The starting design was an antibody Fv modelled against a bacterial type II toxin of the RelE/ParE family. VH lay against a helix on the toxin, VL covered neighbouring strands and loops, and CDR-H3 reached between them. Every structure and binding outcome here was computed, and none came from an experiment.

Target sequence: MKVVWSPLALQKLGDAAEFISLDNPVAAEHWVNEVFDKTDLLSSMPEMGRMVPELPHTNYREILFGHYRIIYSLSHEIRVLTVRSCRQILTESDV

Starting design: VH: EVKLLESGPGLVQPSQTLSLTCTVSGFSLTNYEVSWVRQPPGKGLEWIAAIRHDGKKLYNSALKSRLSINRDTSKSQVFLKMNSLQTEDTAIYFCTRSGVNEFIDYWGPGTMVTVSS VL: DIQMTQSPPSLSASLGDKVTITCQASQDVLNLLAWYQQKPGKAPRQLIRYISELELGTPSRFSGSGSGRDFSFSISNVASEDIASYYCLQDLDKITFGAGTKLEIK

A model of the two together, with the target as the first chain:
Amino acid sequence: MKVVWSPLALQKLGDAAEFISLDNPVAAEHWVNEVFDKTDLLSSMPEMGRMVPELPHTNYREILFGHYRIIYSLSHEIRVLTVRSCRQILTESDV
Amino acid sequence: EVKLLESGPGLVQPSQTLSLTCTVSGFSLTNYEVSWVRQPPGKGLEWIAAIRHDGKKLYNSALKSRLSINRDTSKSQVFLKMNSLQTEDTAIYFCTRSGVNEFIDYWGPGTMVTVSS
Amino acid sequence: DIQMTQSPPSLSASLGDKVTITCQASQDVLNLLAWYQQKPGKAPRQLIRYISELELGTPSRFSGSGSGRDFSFSISNVASEDIASYYCLQDLDKITFGAGTKLEIK
């Protein structure tokens, strides 16, 4: 099953990586690689993420990675919708 | 080398205002969160306030009406004020650091504050 | 604010015992749960982050488990250097500590 990243998700990934790189550029690179490694597992395990509890009427799922939530939809393809801090309130307009 | 150092009055009287300073080195306050955590003698840890990397202020809800947290990023200092001190406010006060979206990774040694007549 | 209910408040163990400490959150805290050790007269030190990830320098006899609201921390093969107070911490928005567990060796 194909994993596709939305423009918003790529933007949010880049924003997080840029912030990490202000303190430690090597850590930022490792973090980005780990996020891609984690999301690549969805191609073989599309239901590994839990249902997003704030959005119970959607097909959205999430995987947790450190203090971040990686939110994806599962249909005929896996679409990574956004990457957000766990500290941020999540609503449907954020996806 | 990351360091945090608390400074304060030691002994204060009830009803007075506590003023604490955390002086940090080895990191920028614009990239890290600083929290204040207190511990009454023989008791557990209580988080009381934080100022995030972007300047957002957070307070323990039970103490919020008496608390003010501020910082001076150019001097690498974080300030805590607590009004209307009571004997129950006697504690060791720690300042702590967290990265954005990370747990507390560094603690200061703490400063003892005694509230007594 | 999120409440963390930690138990027991104290433990007395013999060397080599296994001990378990629990924390229950008043709401879902995701994976944002850590365990801290505080030795007498010292600042706390992180042992475990994200429920089960050992910090560098944490002995493998320490472990953590749980999810959502219910979490456990265990020390297998308790040693004399484990005399300390142990705290869970949640970090979803504001930080909240459990009340702590004092471990003594009998």

Numbering runs sequentially along each chain, without an antibody scheme. Binder residues carry VH or VL, and unprefixed residues belong to the toxin.

VH His53 and VH Val100 rested on Phe19, while VH Tyr32 hydrogen-bonded to Asp23. The loop residue His67 was surrounded by VH Asn101, VH Phe103, VL Leu32, VL Tyr50 and VL Asp91. Salt bridges joined VH Glu33 and VL Asp91 to Arg87, and VL Asp28 to Arg50. This design was the initial reference, meaning the best so far, on which each candidate was built and against which it was judged.

VH p.Arg52Thr + VL p.Leu32Ile + VL p.Asp91Asn gave a much poorer predicted binder. It could not be placed reliably on the toxin, so there were no new contacts to read. Removing VH Arg52 took a positive charge away from Arg87, which might have helped. However, neutral asparagine could not keep the salt bridge of VL Asp91, and isoleucine changed the shape offered to His67 and Cys86.

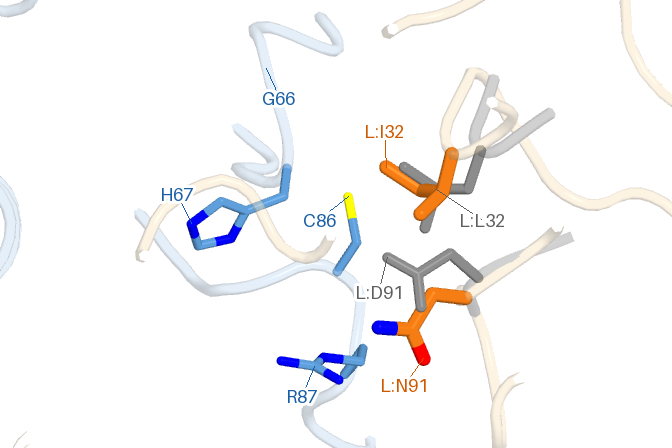
VL p.Leu32Ile and VL p.Asp91Asn beside His67, Cys86 and Arg87, with old side chains gray, new ones orange and target residues blue. In every panel, a dashed line is a polar contact in that particular model; only those that persist from model to model count as bonds in the text.

With VH p.Asn31Leu + VL p.Leu30Tyr, the design became a better predicted binder. In CDR-H1, VH Asn31 had only grazed Phe19 and Leu22, whereas leucine settled against them and Asp23, plausibly suiting that largely hydrophobic helix face. In CDR-L1, VL Leu30 had touched Cys86. Tyrosine extended this to Arg50, Leu64 and Arg69, and hydrogen-bonded to Glu54 and Arg69. Either replacement could have driven the gain, and both entered the reference.

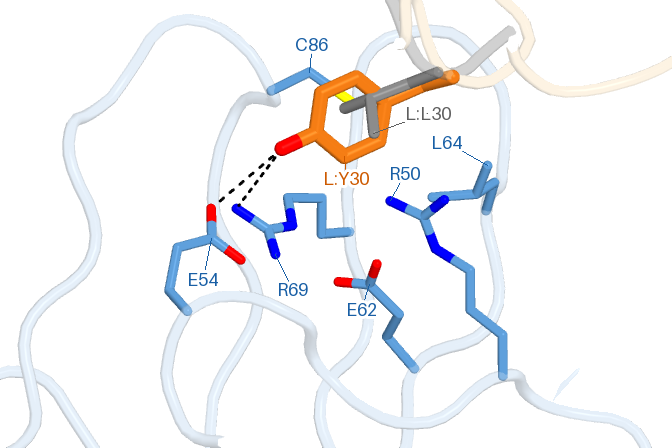
VL p.Leu30Tyr among Arg50, Glu54, Leu64, Arg69 and Cys86.

The candidate VH p.Val100Ile + VL p.Tyr30Trp was a poorer predicted binder. Isoleucine met Phe19 just as valine had. Tryptophan stayed against Arg50, Leu64 and Arg69 but left Cys86, and traded the tyrosine's hydrogen bonds for one to Glu62. VH Leu31 also slipped off Asp23, so the larger side chains may have shifted the overall fit. Neither was kept.

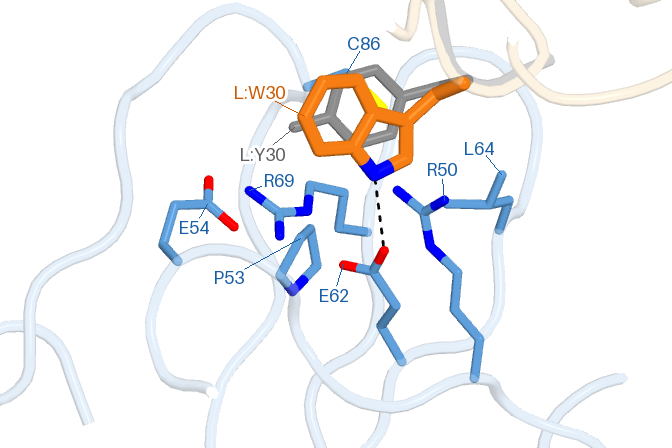
VL p.Tyr30Trp with Arg50, Glu54, Glu62, Leu64 and Arg69.

VH p.Tyr32Gln + VL p.Asn31Phe + VL p.Leu92Tyr produced a far poorer predicted binder, with no dependable bound arrangement. The original residues had engaged Asp23, the Gly66 backbone and Cys86, respectively. Phenylalanine could not supply the side-chain hydrogen bond of VL Asn31, and the added rings may have crowded the toxin's loops.

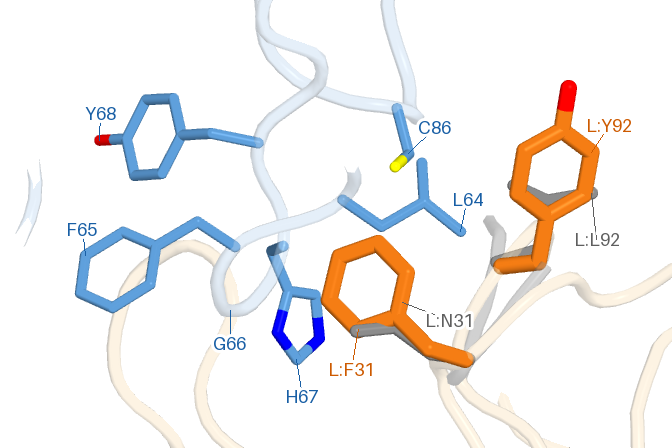
VL p.Asn31Phe and VL p.Leu92Tyr, overlaid on the reference pose near Leu64, Gly66, His67 and Cys86.

Predicted binding was also poorer for VH p.His53Phe + VH p.Asn101Ile. The new ring in CDR-H2 simply kept the contact with Phe19. In CDR-H3, VH Asn101 had hydrogen-bonded to Tyr68 and Ser85, and through its backbone to His67. Isoleucine instead leaned on Ile20 and Tyr68. Although VH Val100 picked up a backbone bond to His67, VL Tyr30 lost its hydrogen bonds. The added hydrophobic contact apparently did not make up for the polar losses.

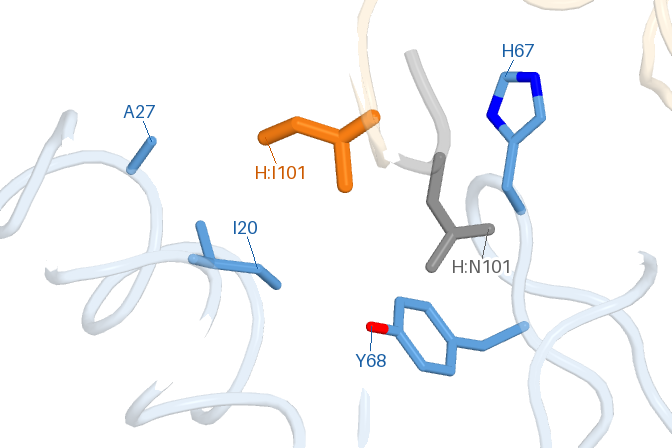
VH p.Asn101Ile near Ile20, His67 and Tyr68, with the earlier binder overlaid on the new pose.

VH p.Arg52Ser + VH p.Asn101Tyr made a markedly poorer predicted binder. Despite their matching charges, VH Arg52 had been lying against Arg87 in the reference, and the short serine found no lasting partner. Tyrosine, like isoleucine before it, met Ile20 and Tyr68 without the asparagine's hydrogen bonds. VL Asp91 also lost its backbone bond to Arg87.

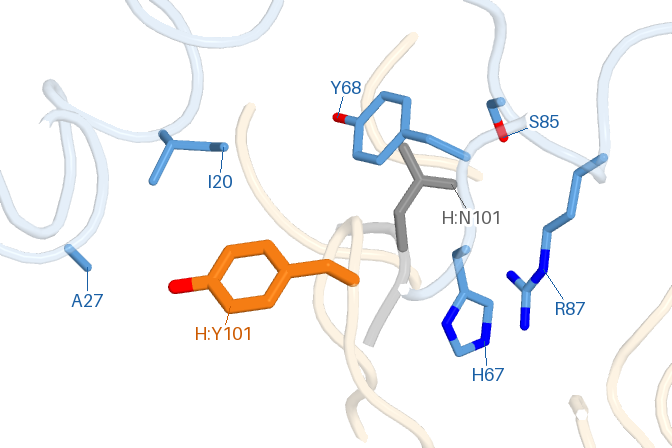
VH p.Asn101Tyr among Ile20, His67, Tyr68 and Ser85.

The modest-looking pair VH p.Asn101Ser + VH p.Phe103Tyr likewise gave a much poorer predicted binder. Serine kept the backbone bond to His67 but no longer reached Tyr68 or Ser85, while tyrosine sat on His67 as phenylalanine had. VH Leu31 came away from Phe19. A small polar group seemed insufficient at VH 101, although the second replacement could have contributed.

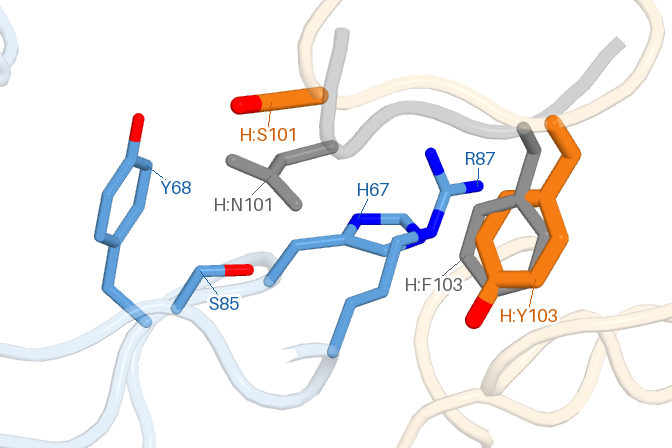
VH p.Asn101Ser and VH p.Phe103Tyr near His67, Tyr68 and Ser85.

For VH p.Phe103His + VL p.Asn31Trp + VL p.Tyr50Asn, predicted binding was far poorer and no trustworthy pose emerged. All the original side chains had lined the Gly66–His67 loop, with VL Asn31 bonding to the Gly66 backbone and VL Tyr50, in CDR-L2, to His67. Reshaping so much of that lining at once probably spoiled the fit.

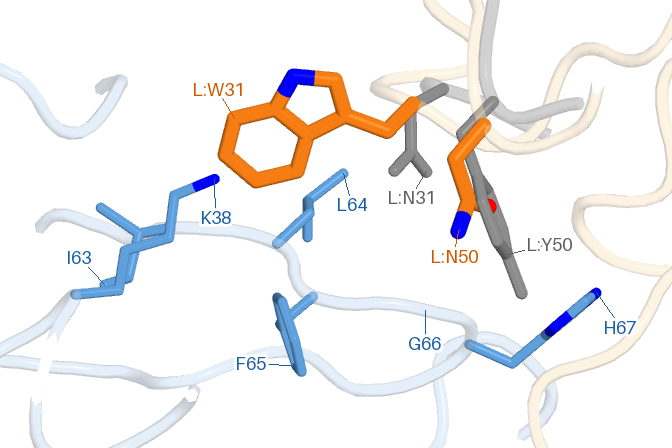
VL p.Asn31Trp and VL p.Tyr50Asn around Leu64, Gly66 and His67.

A poorer predicted binder came from VH p.Val100Leu + VH p.Asn101Ile + VL p.Tyr30Leu. VH Leu100 stayed on Phe19, and VH Ile101 again exchanged hydrogen bonds for contact with Ile20. VL Leu30 touched only Arg69 and Cys86, without the tyrosine's polar links. New hydrogen bonds elsewhere, to Arg87 and His67, evidently did not compensate, and the reference stood.

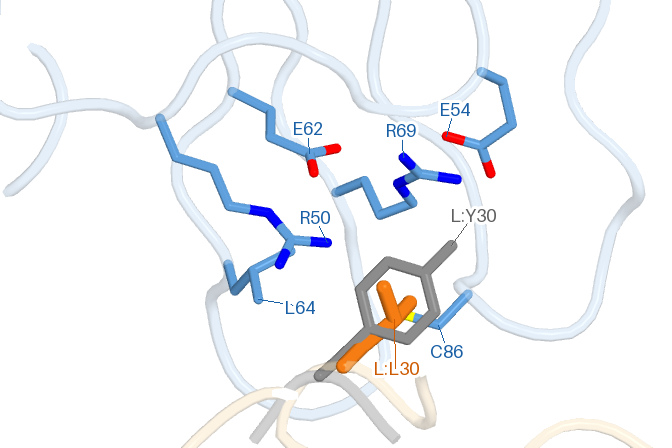
VL p.Tyr30Leu with Arg50, Glu54, Leu64, Arg69 and Cys86.

VH p.Tyr32Arg + VH p.Glu33Gln + VL p.Leu32Gln was a considerably poorer predicted binder. Arginine turned the hydrogen bond with Asp23 into a salt bridge, and VL Gln32 added hydrogen bonds to the Gly66 backbone and His67. Neutral VH Gln33, however, lost the salt bridge to Arg87 and had no stable contact. That was a plausible cost, alongside VH Leu31 leaving Phe19 and VH Asn101 losing bonds to His67 and Tyr68.

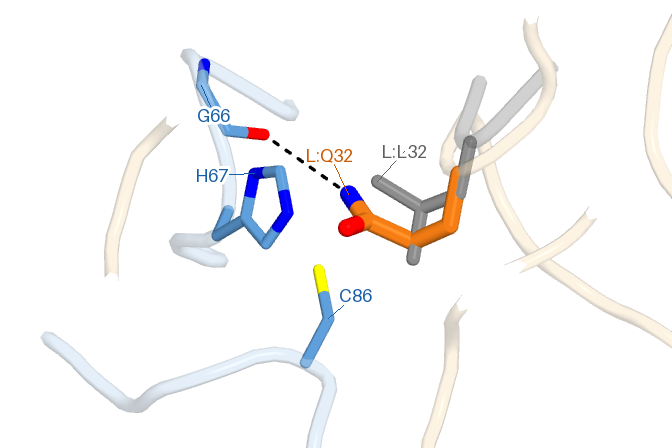
VL p.Leu32Gln beside Gly66, His67 and Cys86.

Combining VH p.Tyr32Arg + VL p.Tyr30His + VL p.Leu32His gave a far poorer predicted binder, whose position on the toxin remained unresolved. The replaced residues had covered Asp23, the patch around Leu64, and His67 with Cys86. A rigid polar ring may have been awkward where VL Leu32 had sat, but no contacts were available to check this.

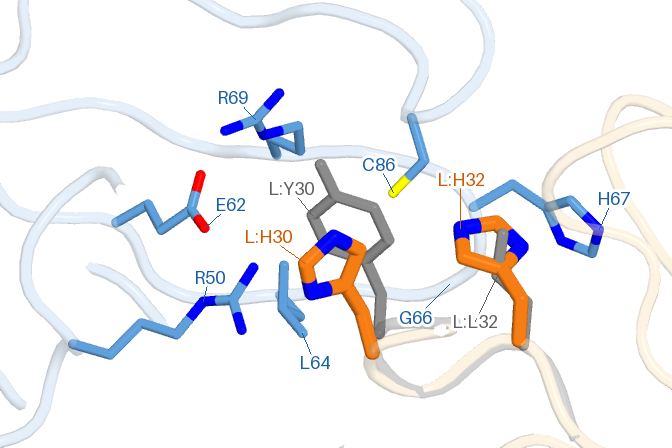
VL p.Tyr30His and VL p.Leu32His, overlaid on the reference pose near Arg50, Leu64, His67, Arg69 and Cys86.

VL p.Tyr30Gln + VL p.Leu32Val yielded a better predicted binder and became the reference. Glutamine retained only Leu64 from the tyrosine's broad footprint, and valine kept the leucine's contacts with His67 and Cys86. The contacts did not explain the gain. Smaller side chains may have let CDR-L1 sit more comfortably, and the tyrosine's hydrogen bonds were dispensable in this pairing.

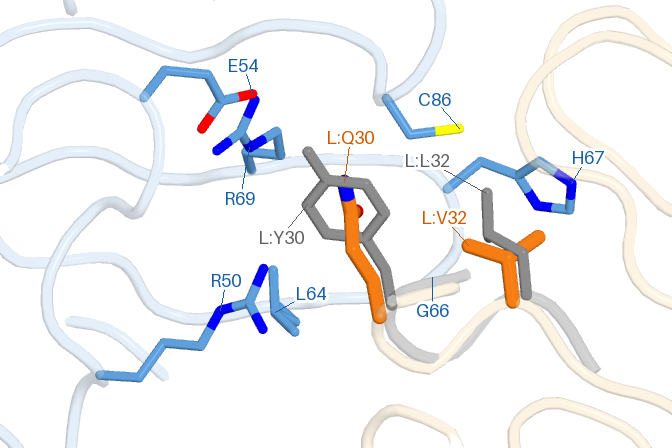
VL p.Tyr30Gln and VL p.Leu32Val near Leu64, His67, Arg69 and Cys86.

Predicted binding was better with VH p.Tyr32Lys + VH p.Glu33Asp + VH p.Val100Leu, all of which were carried forward. Lysine formed a salt bridge with Asp23 in place of the tyrosine's hydrogen bond, aspartate preserved the bridge to Arg87, and leucine stayed on Phe19. VH Gly99 gained a backbone bond to Arg87 and VL Gln30 reached Arg69, although VH Asn101 lost bonds to His67 and Tyr68. Unlike the earlier VH Arg32 and VH Gln33 combination, this one complemented both toxin charges, which may have mattered.

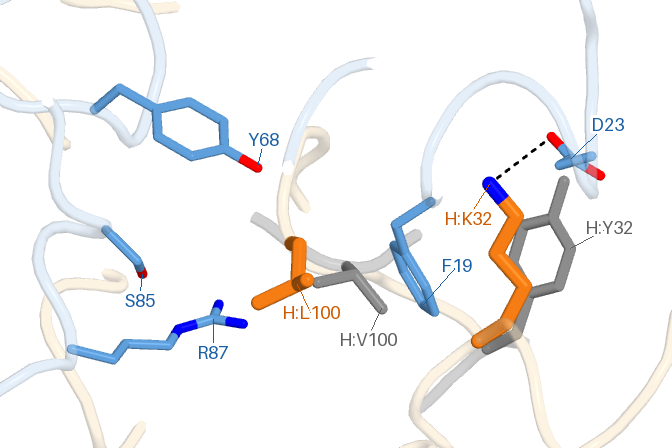
VH p.Val100Leu and VH p.Tyr32Lys with Phe19, Asp23, Tyr68 and Arg87.

VH p.Glu102Tyr + VH p.Phe103Ile + VL p.Leu92Met gave a better predicted binder, which took over as the reference. The replaced positions showed little reason why. VH 102 remained marginal, VH Ile103 only brushed His67 where phenylalanine had packed, and methionine in CDR-L3 kept the Cys86 contact. The benefit may have been indirect, since VH Leu100 moved from Phe19 to His67 and Arg87, and VH Asn101 regained its backbone bond to His67.

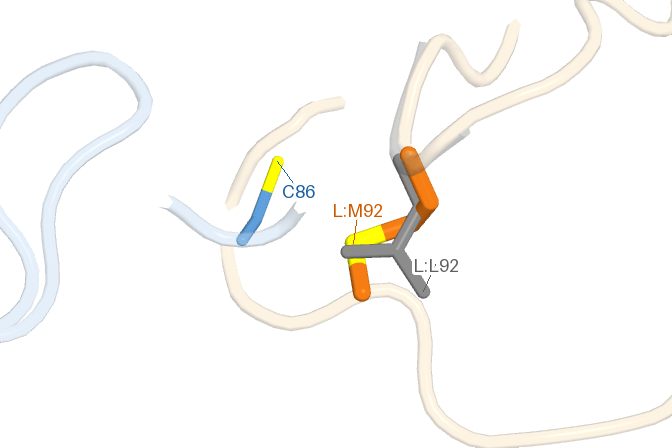
VL p.Leu92Met next to Cys86.

VH p.Arg52Gln + VL p.Asp28Phe resulted in a much poorer predicted binder. Glutamine still lay against Arg87, now without the like charge. Phenylalanine touched Arg50 and Leu64 but gave up the salt bridge to Arg50, a likely penalty. VH Asn101 also lost its hydrogen bonds with His67, and a new bond from VH Tyr102 to Asp23 did not rescue the candidate.

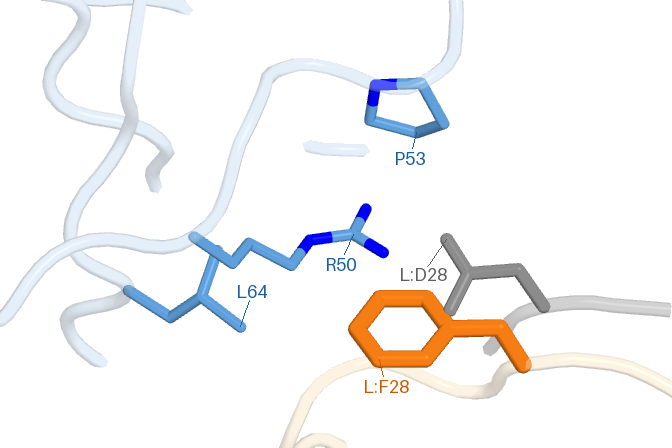
VL p.Asp28Phe near Arg50, Pro53 and Leu64.

The best design overall was therefore the reference completed by VH p.Glu102Tyr + VH p.Phe103Ile + VL p.Leu92Met. It was a far better predicted binder than the start, with a confidently modelled interface.

Final design: VH: EVKLLESGPGLVQPSQTLSLTCTVSGFSLTLKDVSWVRQPPGKGLEWIAAIRHDGKKLYNSALKSRLSINRDTSKSQVFLKMNSLQTEDTAIYFCTRSGLNYIIDYWGPGTMVTVSS VL: DIQMTQSPPSLSASLGDKVTITCQASQDVQNVLAWYQQKPGKAPRQLIRYISELELGTPSRFSGSGSGRDFSFSISNVASEDIASYYCLQDMDKITFGAGTKLEIK

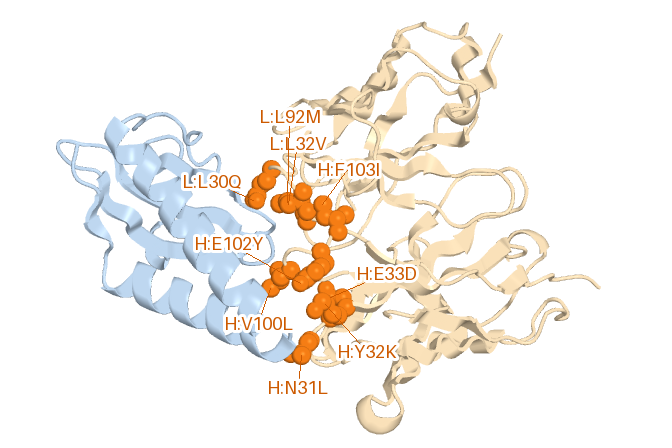
The whole final complex, with the target pale blue, the binder pale orange and side chains that differ from the start as orange spheres.

Because replacements always came in groups, the lessons for individual positions remained inferences. The predictions favored complementary charges, with lysine at VH 32 facing Asp23 and acids at VH 33 and VL 28 facing Arg87 and Arg50. They favored leucine at VH 31 on Phe19 and Leu22, with VH His53 alongside. Around the Gly66–His67 loop, they favored the hydrogen bonding of VH Asn101, VL Asn31, VL Tyr50 and VL Asp91, supported by aliphatic VH Leu100 and compact VL Val32. VL Met92 covered Cys86, and glutamine sufficed at VL 30.

The predictions argued against neutralizing those interface acids, replacing VH Asn101, or putting large rings at VL 31 and polar side chains at VL 32. Even VH Arg52 appeared worth keeping despite its like-charged neighbour, since every candidate lacking it was a much poorer predicted binder.